Interviewer: The target is a bacterial DUF192 domain-containing protein: MRRLSAFLFCFLLAGPVAAEPALRQLEVSGHVLNVEVAHTQPARARGLMFRQSLPENSGMLFVFPQAGPHSMWMMNTDIPLSVAFLDERGVVLNIAGMMPRTATAHRSAGSAKYALEMNIGWFTARNIKAGTKVTGLDKVPAAE

The starting nanobody, numbered sequentially, is: EVQLVESGGGLVQAGGSLRLSCVASGINIAGNTMAWYRQPPGNERDWVATIIGDLTVYADSVKGRFTVSRDNAKNTLYLQMNSLEPEDTATYYCWDFNRKIWGQGTLVTVSS

Modelled complex:
Amino acid sequence: MRRLSAFLFCFLLAGPVAAEPALRQLEVSGHVLNVEVAHTQPARARGLMFRQSLPENSGMLFVFPQAGPHSMWMMNTDIPLSVAFLDERGVVLNIAGMMPRTATAHRSAGSAKYALEMNIGWFTARNIKAGTKVTGLDKVPAAE
Amino acid sequence: EVQLVESGGGLVQAGGSLRLSCVASGINIAGNTMAWYRQPPGNERDWVATIIGDLTVYADSVKGRFTVSRDNAKNTLYLQMNSLEPEDTATYYCWDFNRKIWGQGTLVTVSS
Repeated sequence: MRRLSAFLFCFLLAGPVAAEPALRQLEVSGHVLNVEVAHTQPARARGLMFRQSLPENSGMLFVFPQAGPHSMWMMNTDIPLSVAFLDERGVVLNIAGMMPRTATAHRSAGSAKYALEMNIGWFTARNIKAGTKVTGLDKVPAAE
Repeated sequence: EVQLVESGGGLVQAGGSLRLSCVASGINIAGNTMAWYRQPPGNERDWVATIIGDLTVYADSVKGRFTVSRDNAKNTLYLQMNSLEPEDTATYYCWDFNRKIWGQGTLVTVSS
């Protein structure tokens, strides 16, 4: 009786890296939110383009290479958004509505390191305004 | 057929007031996210105000002067415009984010 079966299976343990961006948890005025982080030039340029919706407490955090005056636009984005510009400490400088079908540039009111985009009215509904501090930024990747 | 019809535009002196209406038919606007936009002559469309349920949000240029509201019984969105300035001259449009439809617009001209 012949029973010879040496099966050597080399399983590659390294699967492909998931294409979905890692979410980071932030907090402002006791409200928890989860953001995709746009810390590279291609990610900042893409932003939320072609997205159809955001979950209620989900958004995008833009990380700029340098603190300074920055502007945001609605390019190919159909989600009505609010943007909060944050200084290096995570303090809100100003908040603006960013609406589809407009070419308006939305400028930071000072030296911004971050821009935080959420669904339109998210900050207003929670009484979040200039001077409020966003926390959880210490674990956000540095800009590239 | 779904339609939004704006009205109430006209010629007004600086410092004056107007109330715009956007009457919806073929949809129920209660609870919808809706907005007012405007297009100044020869310029691109700008956002004015958005209503989300009962929450209102305004562009900085109109904050404190304009009020968006909704009458669900009349299926009508309103824009109350006070302290009008020549820079407010534009065709005003309503927009429904749920159906992604525009109205035809109503012209507001503010003379100095």

Designer: Every structure and outcome here is a computed prediction, not a measurement.

Interviewer: The binder's G53, in CDR2, has no steady target contact. What is the predicted net effect of G53K on binding?

Designer: Essentially none, so the start remains the reference. The lysine finds no partner either, although the binder's L55 loses contact with the target's T124.

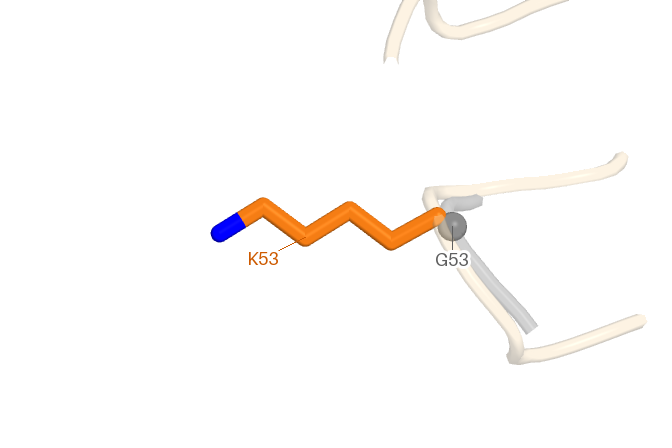
G53K, with no target residue near enough to draw; close-ups show old side chains gray, new ones orange and target residues blue. The close-ups each come from a single predicted structure, whose polar contacts are dashed; only those that persist from model to model count as bonds in the text.

Interviewer: In CDR2, I52 rests against the target's I120, and T56 grazes its T124. Would the binder do better or worse after I52F and T56Q?

Designer: Worse, apparently. The model cannot place this variant confidently. The ring may be too bulky beside I120, but either mutation could be responsible.

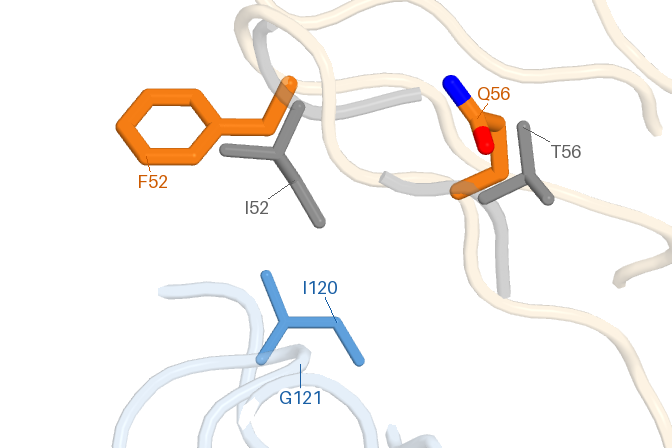
I52F and T56Q, with target I120 and G121.

Interviewer: CDR2's T50 brushes the target's M99 and I120, while CDR3's F97 lies against its P80 and P100. Could T50S with F97S cost some grip?

Designer: Yes, the predicted grip loosens, and no reliable pose emerges. Both serines remove nonpolar surface, which probably matters against methionine and proline.

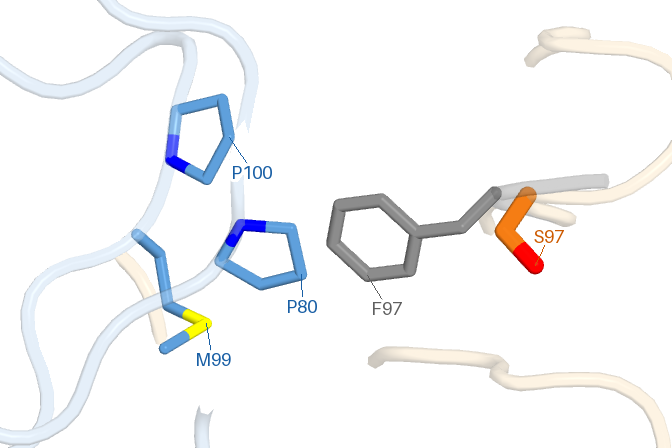
F97S overlaid on the earlier design's pose, with target P80, M99 and P100.

Interviewer: Now T50S comes with L55Q, replacing a CDR2 leucine that covers the target's G121, T124 and A125. Does predicted binding go down?

Designer: Yes, it does, and the placement is uncertain. Polar glutamine may suit that patch poorly, though T50S could also be the cause.

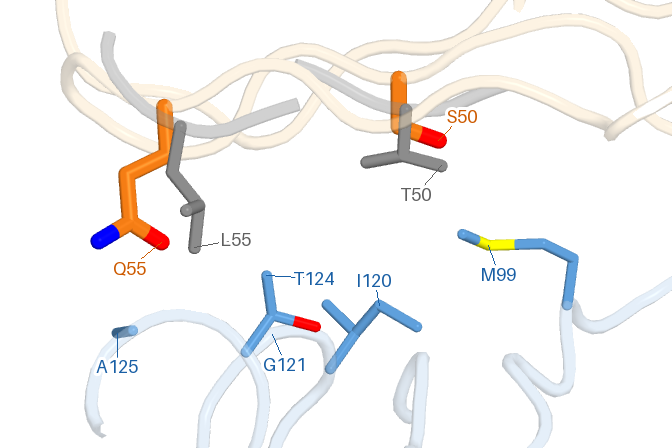
L55Q and T50S, with target M99, I120, G121, T124 and A125.

Interviewer: Would T56E, beside the target's T124, and F97W, against its two prolines, help or hurt?

Designer: Help, by prediction, and this becomes the reference. E56 still only grazes T124. W97 keeps the P80 contact, gives up P100 and hydrogen-bonds to the backbone of the target's D78. The binder's K100 gains a salt bridge with D78, and its T50 settles against M99. Tryptophan offers a hydrogen-bond donor that phenylalanine lacks, a plausible explanation, though neither mutation is tested alone.

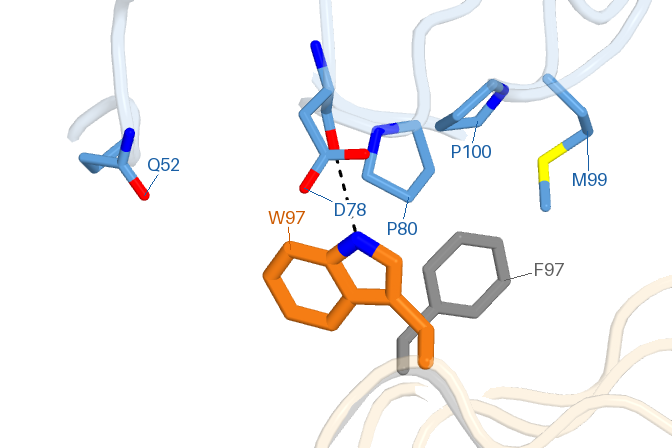
F97W, with target D78, P80, M99 and P100.

Interviewer: Next come T33I in CDR1 and G53K again, both replacing residues without steady contacts. Would that variant beat the reference?

Designer: Most likely, yes, by a wide predicted margin, so both are carried forward. I33 lightly touches the target's P80, K53 remains unpartnered, and the binder's W95 gains contact with the target's R101. G53K alone was neutral earlier, which hints at the isoleucine, but these contacts hardly explain so large a gain.

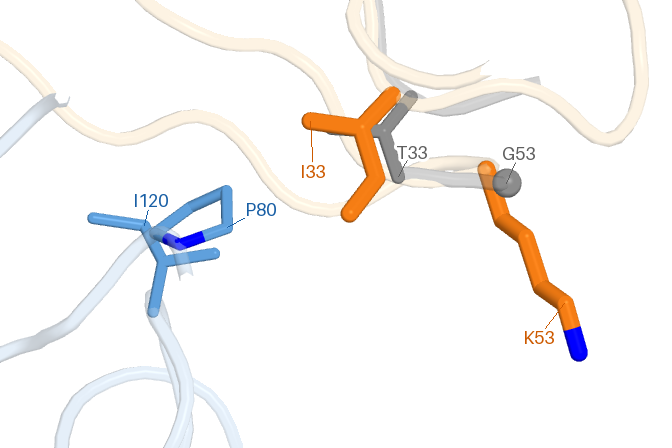
T33I and G53K, with target P80 and I120.

Interviewer: The binder's W97 and K100 both engage the target's D78. What is the net effect of W97F with K100E?

Designer: A large predicted loss, with no trustworthy pose. Phenylalanine cannot donate the hydrogen bond, and glutamate would presumably repel the aspartate that lysine attracts.

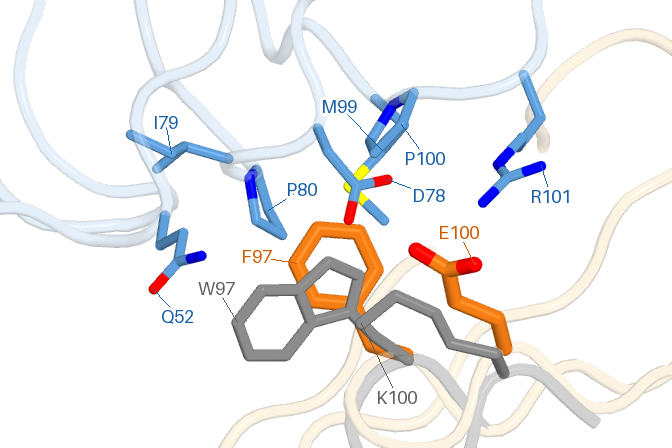
W97F and K100E overlaid on the earlier design's pose, with target D78, P80 and R101.

Interviewer: The binder's T50 meets the target's M99, and I52 meets its I120. Better or worse after T50H and I52M?

Designer: Far worse, the model suggests, and it settles on no clear arrangement. Both replacements reach farther and may crowd this hydrophobic surface.

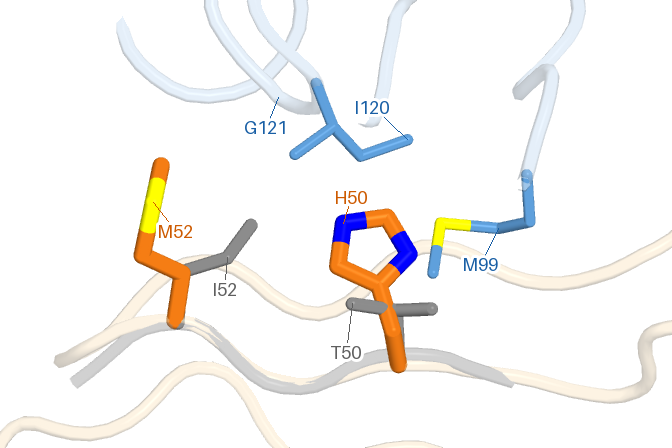
T50H and I52M overlaid on the earlier design's pose, with target M99 and I120.

Interviewer: CDR2's V57 also leans on the target's I120. Could V57Y, together with T50M beside M99, cost some grip?

Designer: Yes, the predicted grip loosens sharply, leaving the pose in doubt. Two compact, branched residues become much larger, so poor fit is a reasonable guess.

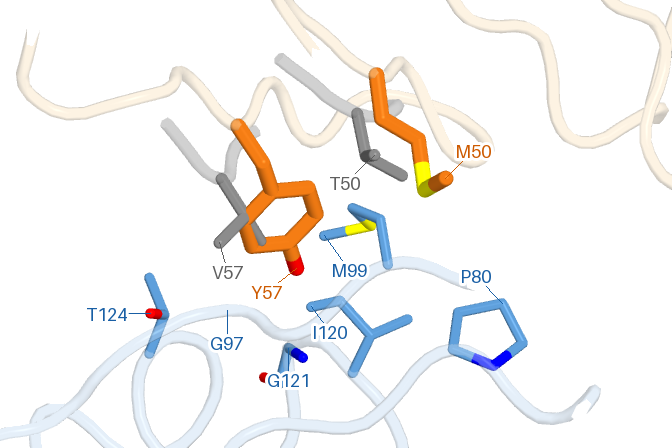
V57Y and T50M, with target G97, M99 and I120.

Interviewer: The binder's I33 just reaches the target's P80. Does binding go down with I33F alone?

Designer: Yes, steeply in the prediction, with no dependable placement. Since nothing else changes, this position seems to accommodate isoleucine but not a broad, rigid ring.

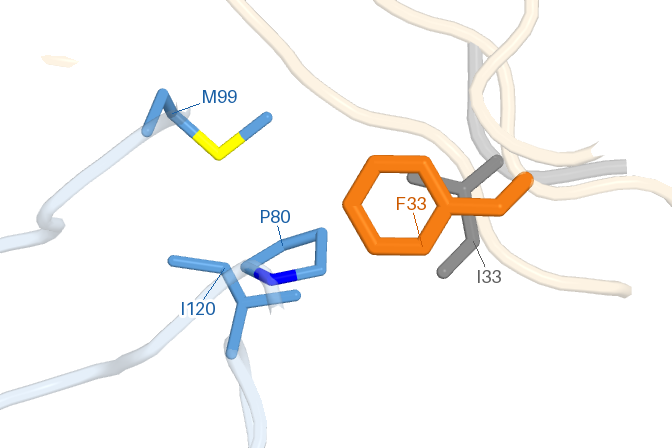
I33F, with target P80, M99 and I120.

Interviewer: Would I52V, against the target's I120, and L55F, over its G121, T124 and A125, help or hurt?

Designer: They are predicted to hurt. V52 keeps I120, and the binder's I33 sits more firmly on P80, but F55 retains only A125. The flat ring may match that helix-side patch poorly, though valine could contribute to the loss.

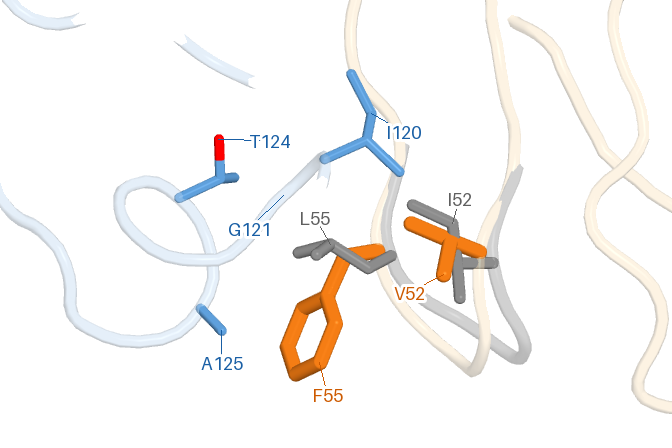
L55F and I52V, with target I120, G121, T124 and A125.

Interviewer: Suppose L55M replaces that same leucine, and K100R replaces the lysine paired with the target's D78. Would this beat the reference?

Designer: Probably not; it is expected to fall far short. M55 keeps G121 and A125 but loses T124. R100 preserves the salt bridge, yet approaches the target's positively charged R101. Lost packing and repulsion may both matter.

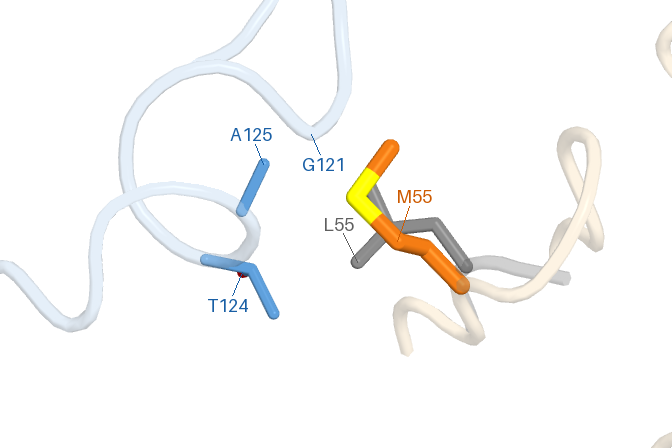
L55M, with target G121, T124 and A125.

Interviewer: What is the net effect of T50I, at the target's M99, with W97Y, at its D78 and P80?

Designer: A large computed loss. I50 reaches P80, M99 and I120, Y97 keeps tryptophan's contacts, and the binder's D46 hydrogen-bonds to the target's T104. However, the binder's K100 loses its salt bridge and W95 leaves R101. Extra contacts in one place may shift the binder away from useful ones elsewhere.

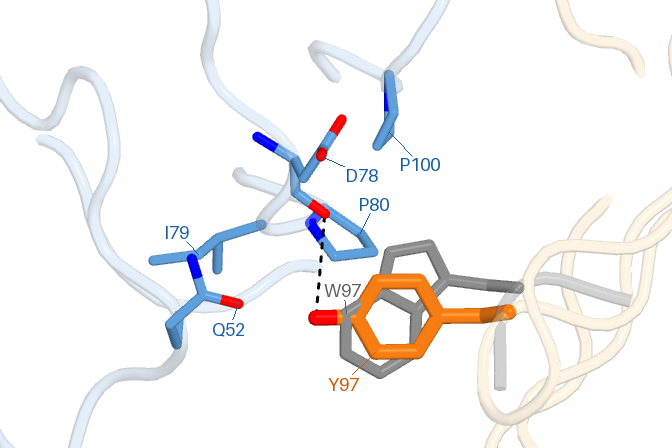
W97Y, with target D78, P80 and P100.

Interviewer: I52L changes the residue against the target's I120, and L55G the one over G121, T124 and A125. Better or worse?

Designer: Much worse, by prediction. L52 still meets I120, but G55 has no lasting contact. Glycine leaves the patch uncovered and may loosen the loop, although the leucine's share is unknown.

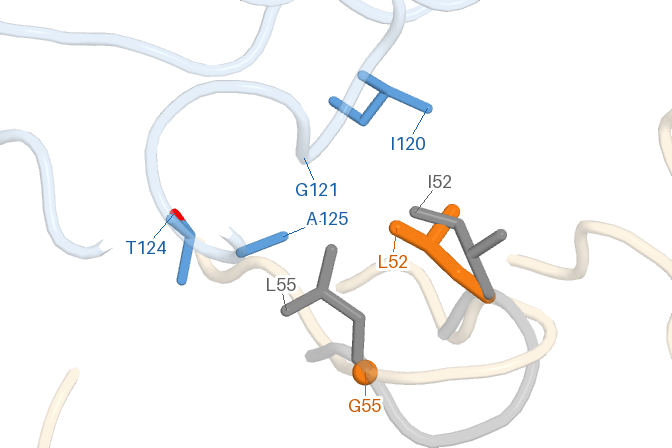
L55G and I52L, with target I120, G121, T124 and A125.

Interviewer: Could L55V alone, over those same three target residues, cost some grip?

Designer: No, the predicted grip tightens, making this the reference. V55 keeps all three contacts, and the binder's framework Y37 gains one with the target's R101. A shorter branched side chain may cover the patch while letting the binder seat more closely.

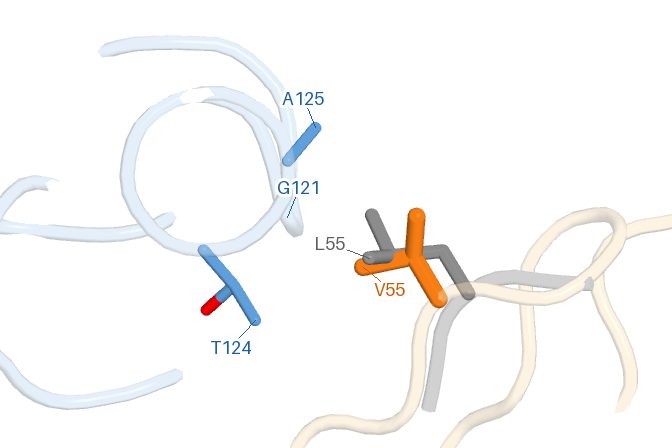
L55V, with target G121, T124 and A125.

Interviewer: The binder's T50 still rests on the target's M99. After T50P, does binding go down?

Designer: Yes, the model expects a drop. P50 touches M99 and I120. In the framework, D46 hydrogen-bonds to the target's T104, and W47 reaches its T102 and H106. But the binder's Y37 and W95 both lose R101, suggesting that proline's constrained backbone tilts the interface unfavorably.

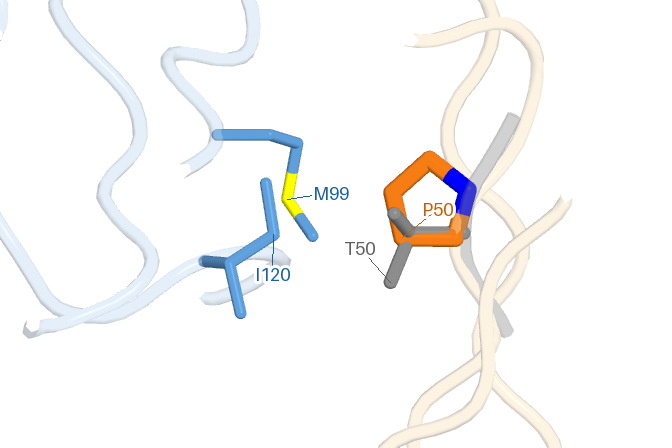
T50P, with target M99 and I120.

Interviewer: CDR1's N28 has no steady contact, while W97 holds the target's D78 and P80. Would N28I with W97N help or hurt?

Designer: Hurt, according to the model. I28 finds no partner, and N97 keeps P80 but lacks the hydrogen bond. The binder's D46 bonds to T104, while Y37 loses R101 and W95 loses the target's M99 and P100. The large ring at 97 may help position its neighbors, though the pairing leaves that uncertain.

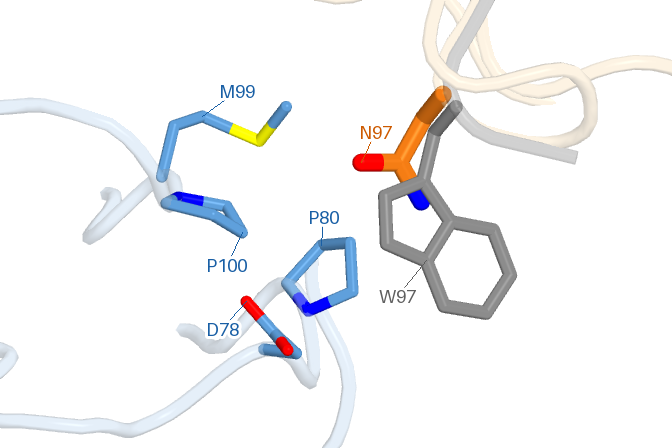
W97N, with target D78, P80, M99 and P100.

Interviewer: The binder's I52 and V57 share the target's I120. Would I52P with V57L beat the reference?

Designer: Probably not; the prediction falls far short. Both retain I120, L57 adds G121, and the binder's I33 also reaches I120, but W95 loses R101. Proline may distort CDR2, or leucine may displace the binder; the contacts cannot separate these possibilities.

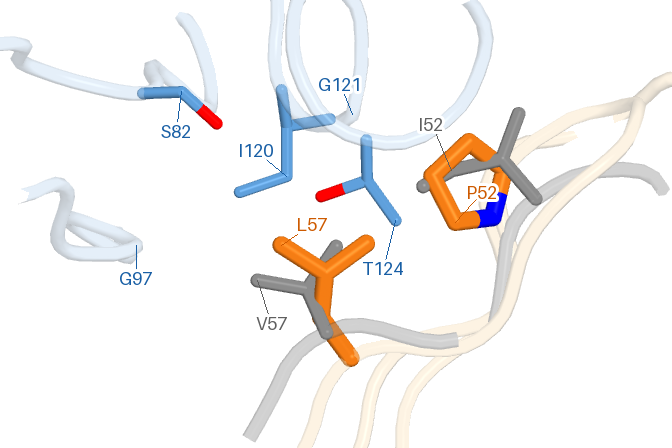
V57L and I52P, with target G97, I120 and G121.

Interviewer: Which design comes out best overall?

Designer: The one carrying T33I, G53K, L55V, T56E and F97W. It is predicted to bind far better than the start, with a confidently modelled interface: EVQLVESGGGLVQAGGSLRLSCVASGINIAGNIMAWYRQPPGNERDWVATIIKDVEVYADSVKGRFTVSRDNAKNTLYLQMNSLEPEDTATYYCWDWNRKIWGQGTLVTVSS

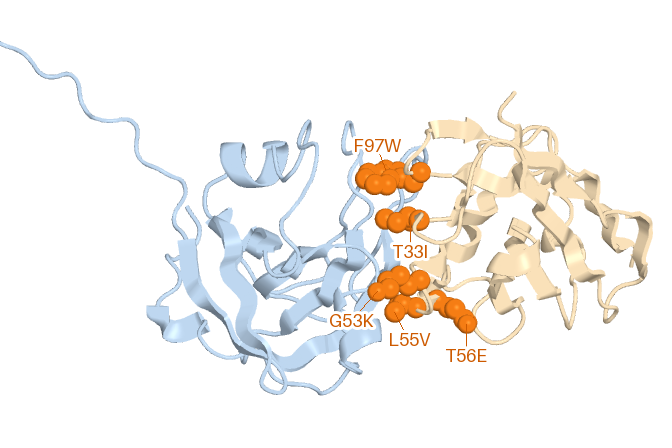
The final complex, with the target pale blue, the binder pale orange and the changed side chains as orange spheres.

Interviewer: What does this target want from a binder?

Designer: The predictions favor aromatics around the target's loop from M99 to T102. The binder's W47 covers G97 and M99, W95 spans M99 to R101, and W102 meets R101. Y37 touches R101 and T102 and hydrogen-bonds to the P100 backbone. These binder residues are never mutated, so their support comes from contacts alone.

At the target's D78 and P80, the favored arrangement is tryptophan at binder position 97, providing packing and a hydrogen bond, with lysine at 100 for the salt bridge and isoleucine at 33. CDR2 does best with compact, branched residues: T50 on the target's M99, I52 and V57 on I120, and V55 over G121, T124 and A125.

The predictions argue against a ring at 33 or proline at 50. Less certainly, because those mutations come in pairs, they discourage bulky CDR2 contact residues, glycine or glutamine at 55, smaller residues at 97, and glutamate or arginine at 100. Added contacts appear to be a poor trade when the hold on the target's D78 or R101 slips.